# Mutations in a nanobody against a DUF1934 domain-containing protein

The target was a DUF1934 domain-containing protein from *Amedibacillus dolichus*.

Target sequence: MQMKAYMQAVQHSLTTKEKTVLYQGMIERKQSDTGQSFTYNEKGTNACVEVLANETDLFIKRSSDVESTHCFRPLEETKGKVMSEFGLLEFELYTHKYIQSENIIFIEYDVMQNHEIIDCIRIVWELKEDFS

Starting nanobody, numbered sequentially along the chain: EVQLVESGGGVVQPGGSLRLSCAASGFTVGDYVMSWVRQAPGKGPEWVSRIKQGDGITYYADSVKGRFTISRDNSKNTLYLQMNSLRPEDTALYYCARWDSVQLRFTSSSQGTLVTVSS

Computed backbone of the complex, before any changes:
Amino acid sequence: MQMKAYMQAVQHSLTTKEKTVLYQGMIERKQSDTGQSFTYNEKGTNACVEVLANETDLFIKRSSDVESTHCFRPLEETKGKVMSEFGLLEFELYTHKYIQSENIIFIEYDVMQNHEIIDCIRIVWELKEDFS
Amino acid sequence: EVQLVESGGGVVQPGGSLRLSCAASGFTVGDYVMSWVRQAPGKGPEWVSRIKQGDGITYYADSVKGRFTISRDNSKNTLYLQMNSLRPEDTALYYCARWDSVQLRFTSSSQGTLVTVSS
Repeated sequence: MQMKAYMQAVQHSLTTKEKTVLYQGMIERKQSDTGQSFTYNEKGTNACVEVLANETDLFIKRSSDVESTHCFRPLEETKGKVMSEFGLLEFELYTHKYIQSENIIFIEYDVMQNHEIIDCIRIVWELKEDFS
Repeated sequence: EVQLVESGGGVVQPGGSLRLSCAASGFTVGDYVMSWVRQAPGKGPEWVSRIKQGDGITYYADSVKGRFTISRDNSKNTLYLQMNSLRPEDTALYYCARWDSVQLRFTSSSQGTLVTVSS
């Protein structure tokens, strides 16, 4: 089922303390018995972001001047890749907490390189269905 | 506005030393993970060294370990790379870069500084 929703996505870096509004506005949301998915154009970077959230896993694909696909599973280490001007960069991602519901998607995870934490990131997607 | 300006490059003989500087503005270097990256002629970029925000723990590529030292001076908002026992294969354009949490990559706003090691 596909319906319009108002969505706000905010990222906090727990290491730098930066708070970034990634998106705020209307989106087209697909919902099923296994989860939800949507896309948006990220504020500031112009990246096209695709989010696929189900009960156990979160997938994020970002497409800009570089492309990345990240899988997040609670209490599990996964791999991430980014092709940048500095070549292929590989990261380990460790997910501390993942919550998915109709109105909220929350993820908190570590980004690691060379067995060292680079950043700890929290993202919240808040969704409200448009009934107007 | 975030800016990074490298300096200290030049021509040096094998076995020599150079110290590179990276002056930062628009942010505090001690609050971010910072890196040095180099690109040799005809090759892709190579990650050289990293320094953590806050506690300043450092990491090095195997190719430079024991010869290069990354450091920072928060009072001058400047990142350094001390390069000792230089070899011809260290010849490259050197960049400093800052970790970007949204893009999940190191980014730079600069042209770099050239180091040439030749006899």

All structures and binding changes were predicted computationally, not measured.

## Step 1: Trp99 to His

Mutating binder Trp99 to His was predicted to strongly disfavour interaction with the target. In the starting design, this tryptophan in the third binding loop (CDR3) lay against target Phe91, Val111, Ile118 and Asp119 and hydrogen-bonded to Asp119. The variant could not be placed reliably, perhaps because the smaller ring cannot span that largely hydrophobic patch.

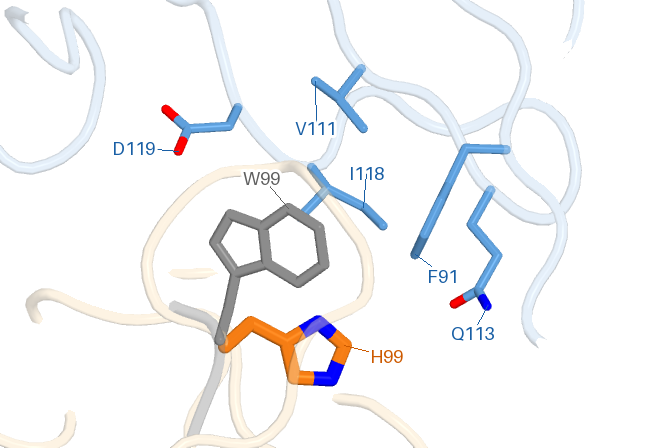
Trp99 to His overlaid on the earlier pose, with the old side chain gray, the new one orange, and target Phe91, Val111, Gln113, Ile118 and Asp119 blue. These views use one predicted model apiece and draw its polar contacts as dashes; the text goes by what most predictions agree on, which may be fewer bonds.

## Step 2: Trp99 to Leu

Predicted binding worsened sharply with Trp99 to Leu, and no dependable complex emerged. Leucine is hydrophobic but lacks both the broad indole ring and a side-chain donor for target Asp119, suggesting that hydrophobicity alone was insufficient.

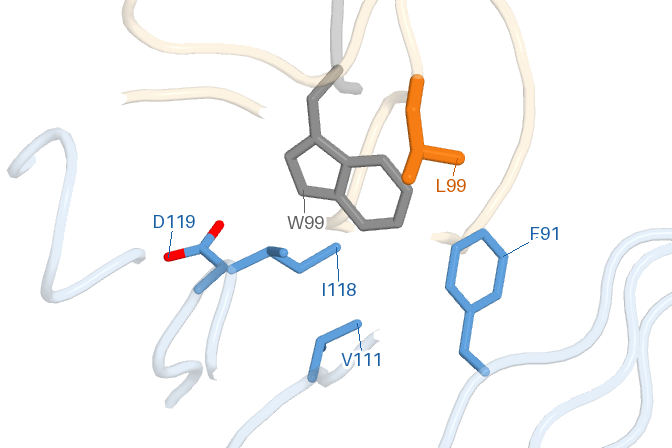
Trp99 to Leu beside target Phe91, Val111, Ile118 and Asp119.

## Step 3: Asp31 to Asn and Trp99 to Asn

Together, Asp31 to Asn and Trp99 to Asn were a large loss for modelled binding, leaving the pose uncertain. Binder Asp31, in CDR1, had only grazed target Thr16. The preceding steps made loss of the tryptophan a plausible cause, although neither mutation was tested alone.

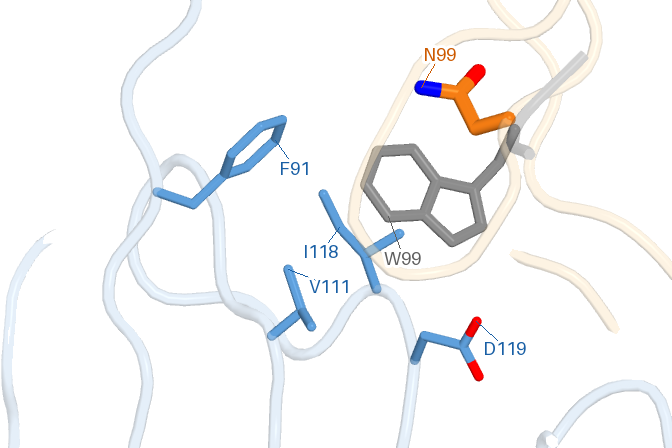
Trp99 to Asn overlaid on the earlier pose, with target Phe91, Val111, Ile118 and Asp119.

## Step 4: Asp31 to Pro and Ser101 to Asp

The binder received Asp31 to Pro and Ser101 to Asp, and severe predicted impairment followed. Ser101, in CDR3, had hydrogen-bonded to target Asp119 and, through its backbone, to target Gln11. No reliable pose was found. Aspartate could repel Asp119 and proline could distort CDR1, but this step did not separate the effects.

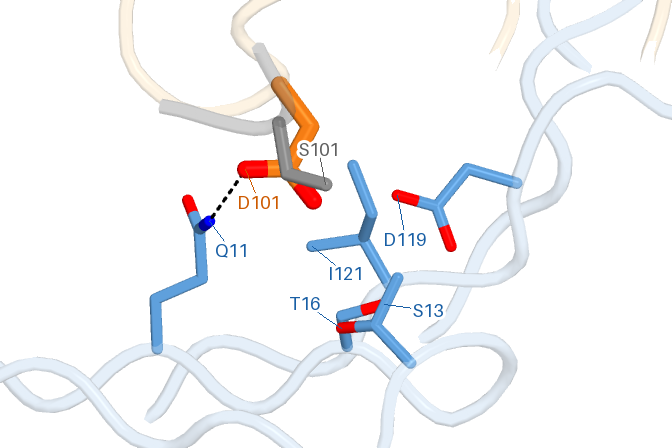
Ser101 to Asp among target Gln11, Ser13, Thr16, Asp119 and Ile121.

## Step 5: Ser108 to Leu

The sequence containing Ser108 to Leu was predicted to bind more loosely than the starting design. At this position, at the end of CDR3, neither residue touched the target consistently. Binder Trp47 gained packing against target Asn114, so the contacts did not explain the decline.

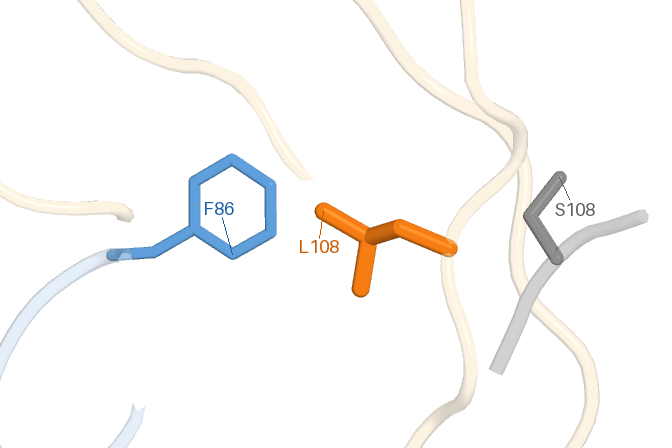
Ser108 to Leu near target Phe86.

## Step 6: Gln103 to Met

The Gln103 to Met variant was expected to associate less readily than the starting design. The CDR3 glutamine had brushed target Arg62, Asp65 and Val82, while methionine skimmed Thr45, Arg62, Ser64, Asp65 and Val66. A nonpolar side chain may have been poorly suited to these mostly polar neighbours.

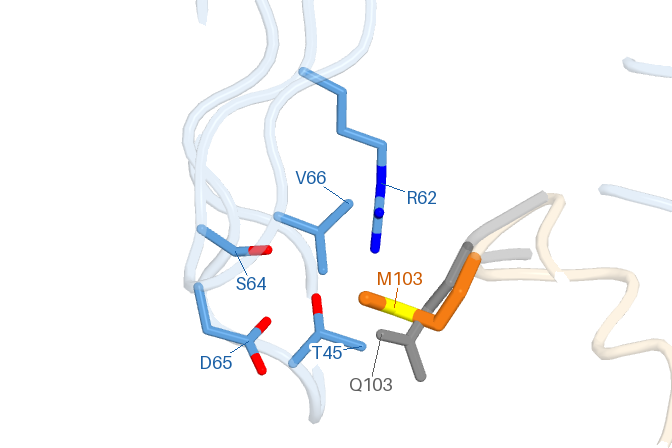
Gln103 to Met with target Thr45, Arg62, Ser64, Asp65 and Val66.

## Step 7: Ser108 to Asp

With Ser108 to Asp, the computed interaction was heavily disfavoured, and the starting sequence remained the best design so far. The serine had no persistent contact to lose, and the variant's placement was unresolved. Repulsion from target Glu85 was one possible cause, though the contacts did not establish it.

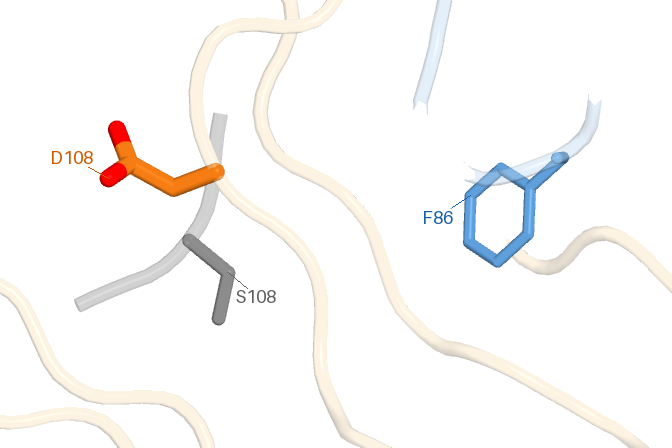
Ser108 to Asp near target Phe86.

## Step 8: Gln53 to Pro

Predicted binding improved with Gln53 to Pro, which was carried forward. Both residues at this CDR2 position rested against Thr15 in a target loop. Elsewhere, binder Arg50 gained a salt bridge with target Glu116, while binder Leu104 and Ser108 gained packing against target Phe91 and Phe86, respectively. Proline restricts the backbone and may have held CDR2 in a shape that seated the binder better.

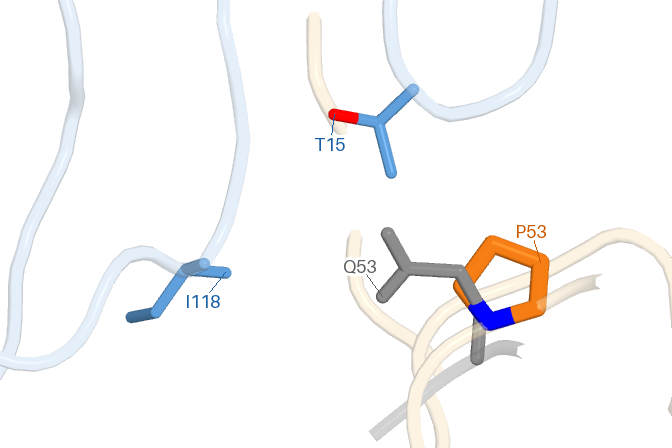
Gln53 to Pro beside target Thr15 and Ile118.

## Step 9: Ser101 to Arg and Val102 to Leu

Ser101 to Arg with Val102 to Leu amounted to a major predicted loss against the new best design so far. Ser101 had bonded to target Gln11 and Asp119, while Val102 lay against the target strand bearing Thr20 and Leu22. The variant had no trustworthy pose, and either larger side chain might have crowded this region.

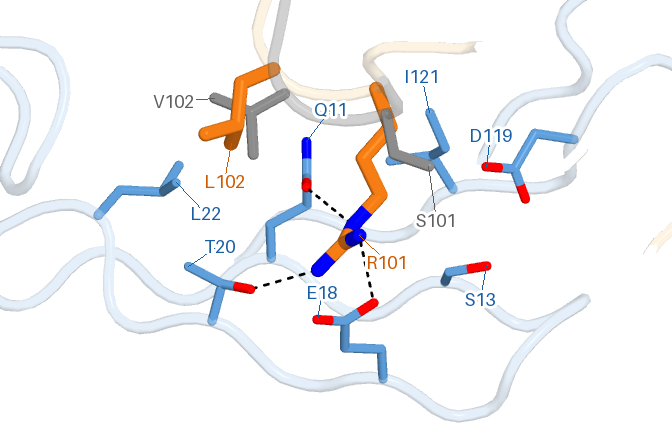
Ser101 to Arg and Val102 to Leu, with target residues including Gln11, Thr20, Leu22 and Asp119.

## Step 10: Ser101 to Asp

Ser101 to Asp was introduced alone, and modelled binding was greatly impaired. No convincing complex formed, so this mutation was damaging even without Asp31 to Pro. Replacing a hydroxyl with a carboxylate probably turned the hydrogen bond to target Asp119 into repulsion.

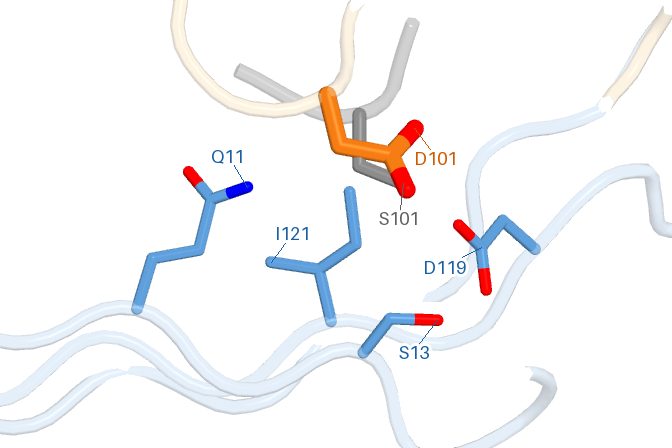
Ser101 to Asp facing target Gln11, Ser13, Asp119 and Ile121.

## Step 11: Ser101 to Thr and Arg105 to Met

The sequence containing Ser101 to Thr and Arg105 to Met was predicted to bind about as tightly as the best design so far and was not retained. Threonine, which preserves the hydroxyl, kept serine's bonds, added one to target Gln11 and contacted target Ser13. Further along CDR3, Met105 still lay against target Val66, Val82 and Ser84 but lost the salt bridge to Asp65.

Binder Lys52 gained a hydrogen bond to the backbone of target Ile117, while binder Tyr32 lost its bond to target Glu18. These gains and losses may have cancelled.

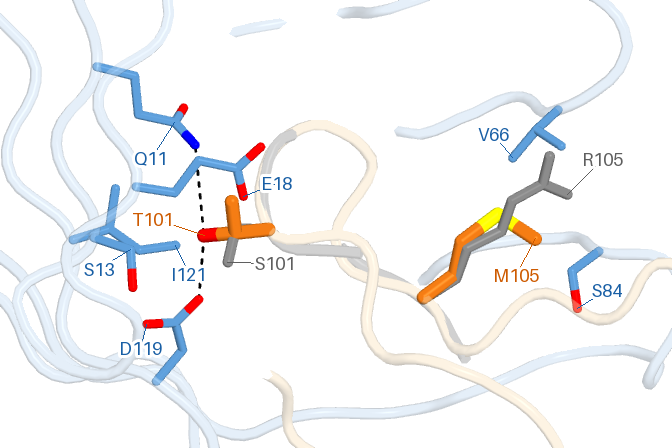
Ser101 to Thr and Arg105 to Met, with target residues including Gln11, Ser13, Val66, Ser84 and Asp119.

## Step 12: Arg105 to Trp and Phe106 to Trp

The variant with Arg105 to Trp and Phe106 to Trp was expected to associate about as readily as the best design so far and was set aside. Both tryptophans preserved the earlier packing, including position 106 against target Ile118, and reached target Leu89. Binder Lys52 again bonded to the target backbone at Ile117.

The salt bridge to target Asp65 disappeared, as did the hydrogen bond from binder Arg50 to target Gln113. Binder Val33 and Pro45 also lost packing against target Ile118 and Phe86, respectively. The extra bulk apparently just redistributed contacts.

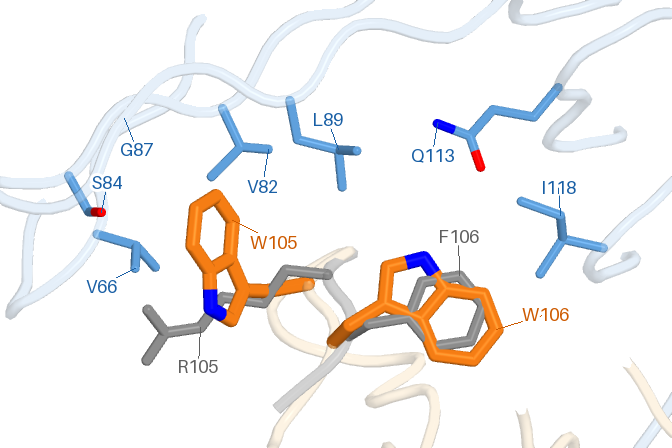
Arg105 to Trp and Phe106 to Trp, with target residues including Val66, Val82, Ser84, Leu89 and Ile118.

## Step 13: Ser101 to Lys

Under Ser101 to Lys, the modelled interaction was strongly disfavoured, with no reliable binding geometry. Although lysine's charge complements target Asp119, its long side chain probably could not fit where serine had bridged target Gln11 and Asp119.

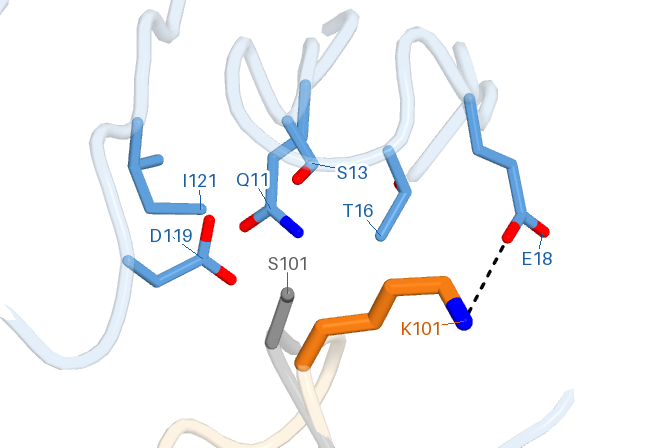
Ser101 to Lys among target Gln11, Ser13, Thr16, Glu18, Asp119 and Ile121.

## Step 14: Tyr59 to Trp

Computed binding improved with Tyr59 to Trp, which joined Pro53 in the best design so far. On the strand following CDR2, tyrosine had contacted target Glu116, and tryptophan also reached Asn114. The wider ring plausibly covered this surface better.

Binder Trp47 gained packing against target Leu89, and binder Arg50 and Lys52 hydrogen-bonded to the target backbone at Gln113 and Ile117, respectively. Arg50 gave up its salt bridge with Glu116.

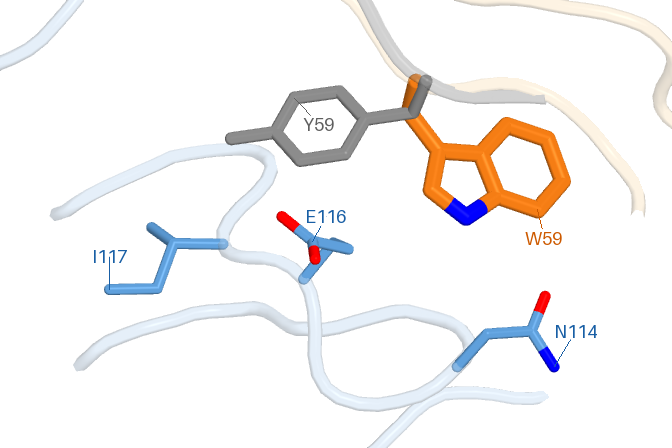
Tyr59 to Trp beside target Asn114, Glu116 and Ile117.

## Step 15: Ser108 to Asn

Ser108 to Asn was essentially neutral for predicted binding, and serine was kept. Both residues lay against target Phe86 and hydrogen-bonded through their backbone to target Glu85. That bond needs no particular side chain, which may explain why another small, uncharged polar residue was tolerated.

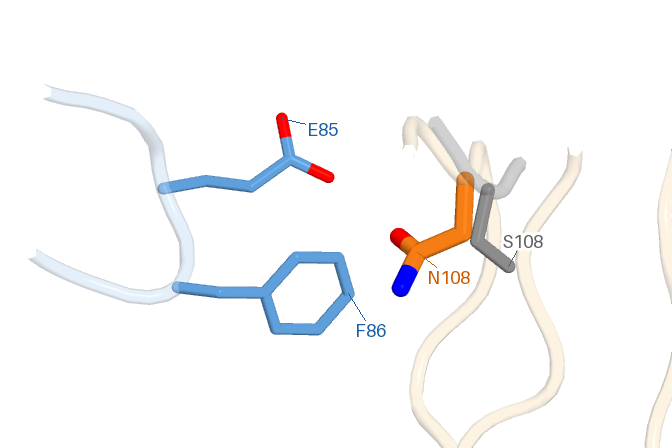
Ser108 to Asn with target Glu85 and Phe86.

## Step 16: Tyr32 to Arg

CDR1 was altered by Tyr32 to Arg, and predicted binding was impaired. Tyrosine had both hydrogen-bonded to and rested against target Glu18. Arginine made a salt bridge instead, and binder Arg105 lost its packing against target Ser84. The charge pair apparently did not compensate for the aromatic ring.

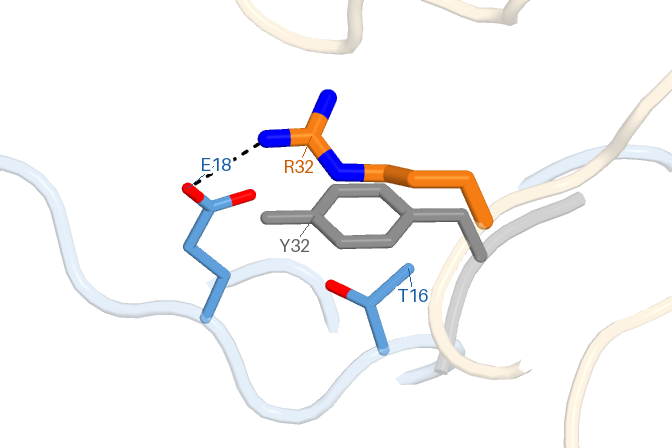
Tyr32 to Arg beside target Thr16 and Glu18.

## Step 17: Pro53 to Asn

The sequence containing Pro53 to Asn was predicted to bind more loosely than the best design so far. Proline had sat against target Thr15 and Thr16, whereas asparagine only grazed Thr15, Ile117 and Ile118.

The bonds from binder Arg50 and Lys52 to the target backbone were lost, and binder Trp47 exchanged packing against target Leu89 for a bond to the backbone of target Phe86. Binder Tyr32 and Phe106 gained contact with target Thr16 and Leu89, respectively. This rearrangement was consistent with proline having organised CDR2.

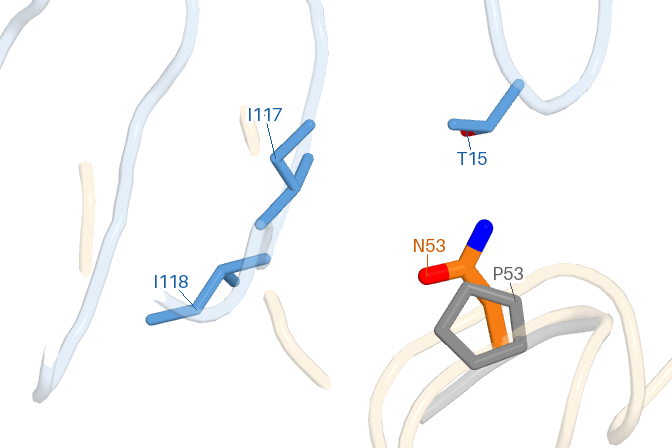
Pro53 to Asn, with the old binder overlaid on the new pose, near target Thr15, Ile117 and Ile118.

## Step 18: Lys52 to Met and Arg105 to Thr

The variant with Lys52 to Met and Arg105 to Thr was expected to associate more readily than the best design so far, and both mutations were kept. In CDR2, Met52 replaced lysine's bond to the backbone of target Ile117 with hydrophobic packing against Ile118. Arg105 had rested against target Val82 and Ser84, while threonine only brushed these, Val66 and Leu89.

Binder Arg50 regained its salt bridge with target Glu116 and lost its bond to the backbone of target Gln113. Better coverage of Ile118 or less bulk at position 105 might have helped, but neither mutation was isolated.

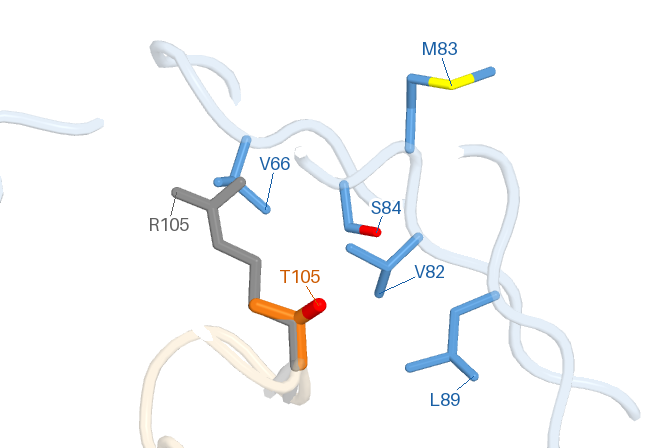
Arg105 to Thr with target Val66, Val82, Met83, Ser84 and Leu89.

## The resulting design and the target's preferences

The best design overall combined Lys52 to Met, Gln53 to Pro, Tyr59 to Trp and Arg105 to Thr. Its interface was modelled with confidence, and its predicted binding was far better than that of the starting design.

Final sequence: EVQLVESGGGVVQPGGSLRLSCAASGFTVGDYVMSWVRQAPGKGPEWVSRIMPGDGITWYADSVKGRFTISRDNSKNTLYLQMNSLRPEDTALYYCARWDSVQLTFTSSSQGTLVTVSS

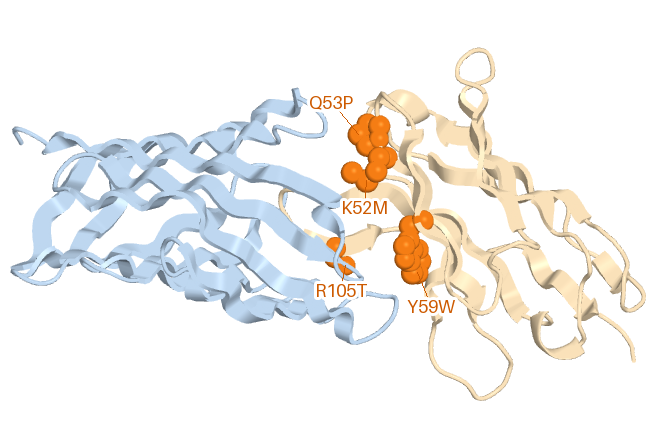
The whole final complex, with the target pale blue, the binder pale orange, and side chains differing from the start as orange spheres.

The predictions favoured a CDR3 anchored by tryptophan at position 99, covering target Val111 and Ile118 and bonding to Asp119. They also favoured a small hydroxyl residue at 101, between target Gln11 and Asp119. Hydrophobic contacts surrounded these anchors: binder Val102 met target Thr20 and Leu22, binder Leu104 met target His70 and Phe91, and binder Phe106 met target Ile118. Framework residues Val37, Pro45, Trp47, Tyr95 and Ala97 enclosed Phe86 on a target loop.

Elsewhere in the binder, the predictions preferred tyrosine at 32, proline at 53 and tryptophan at 59, with methionine at 52 and threonine at 105 favoured as a pair. Position 105 did not appear to need a positive charge. The mutations to avoid were smaller residues at 99, charged residues of either sign at 101, aspartate or leucine at 108, methionine at 103, arginine at 32 and asparagine in place of Pro53.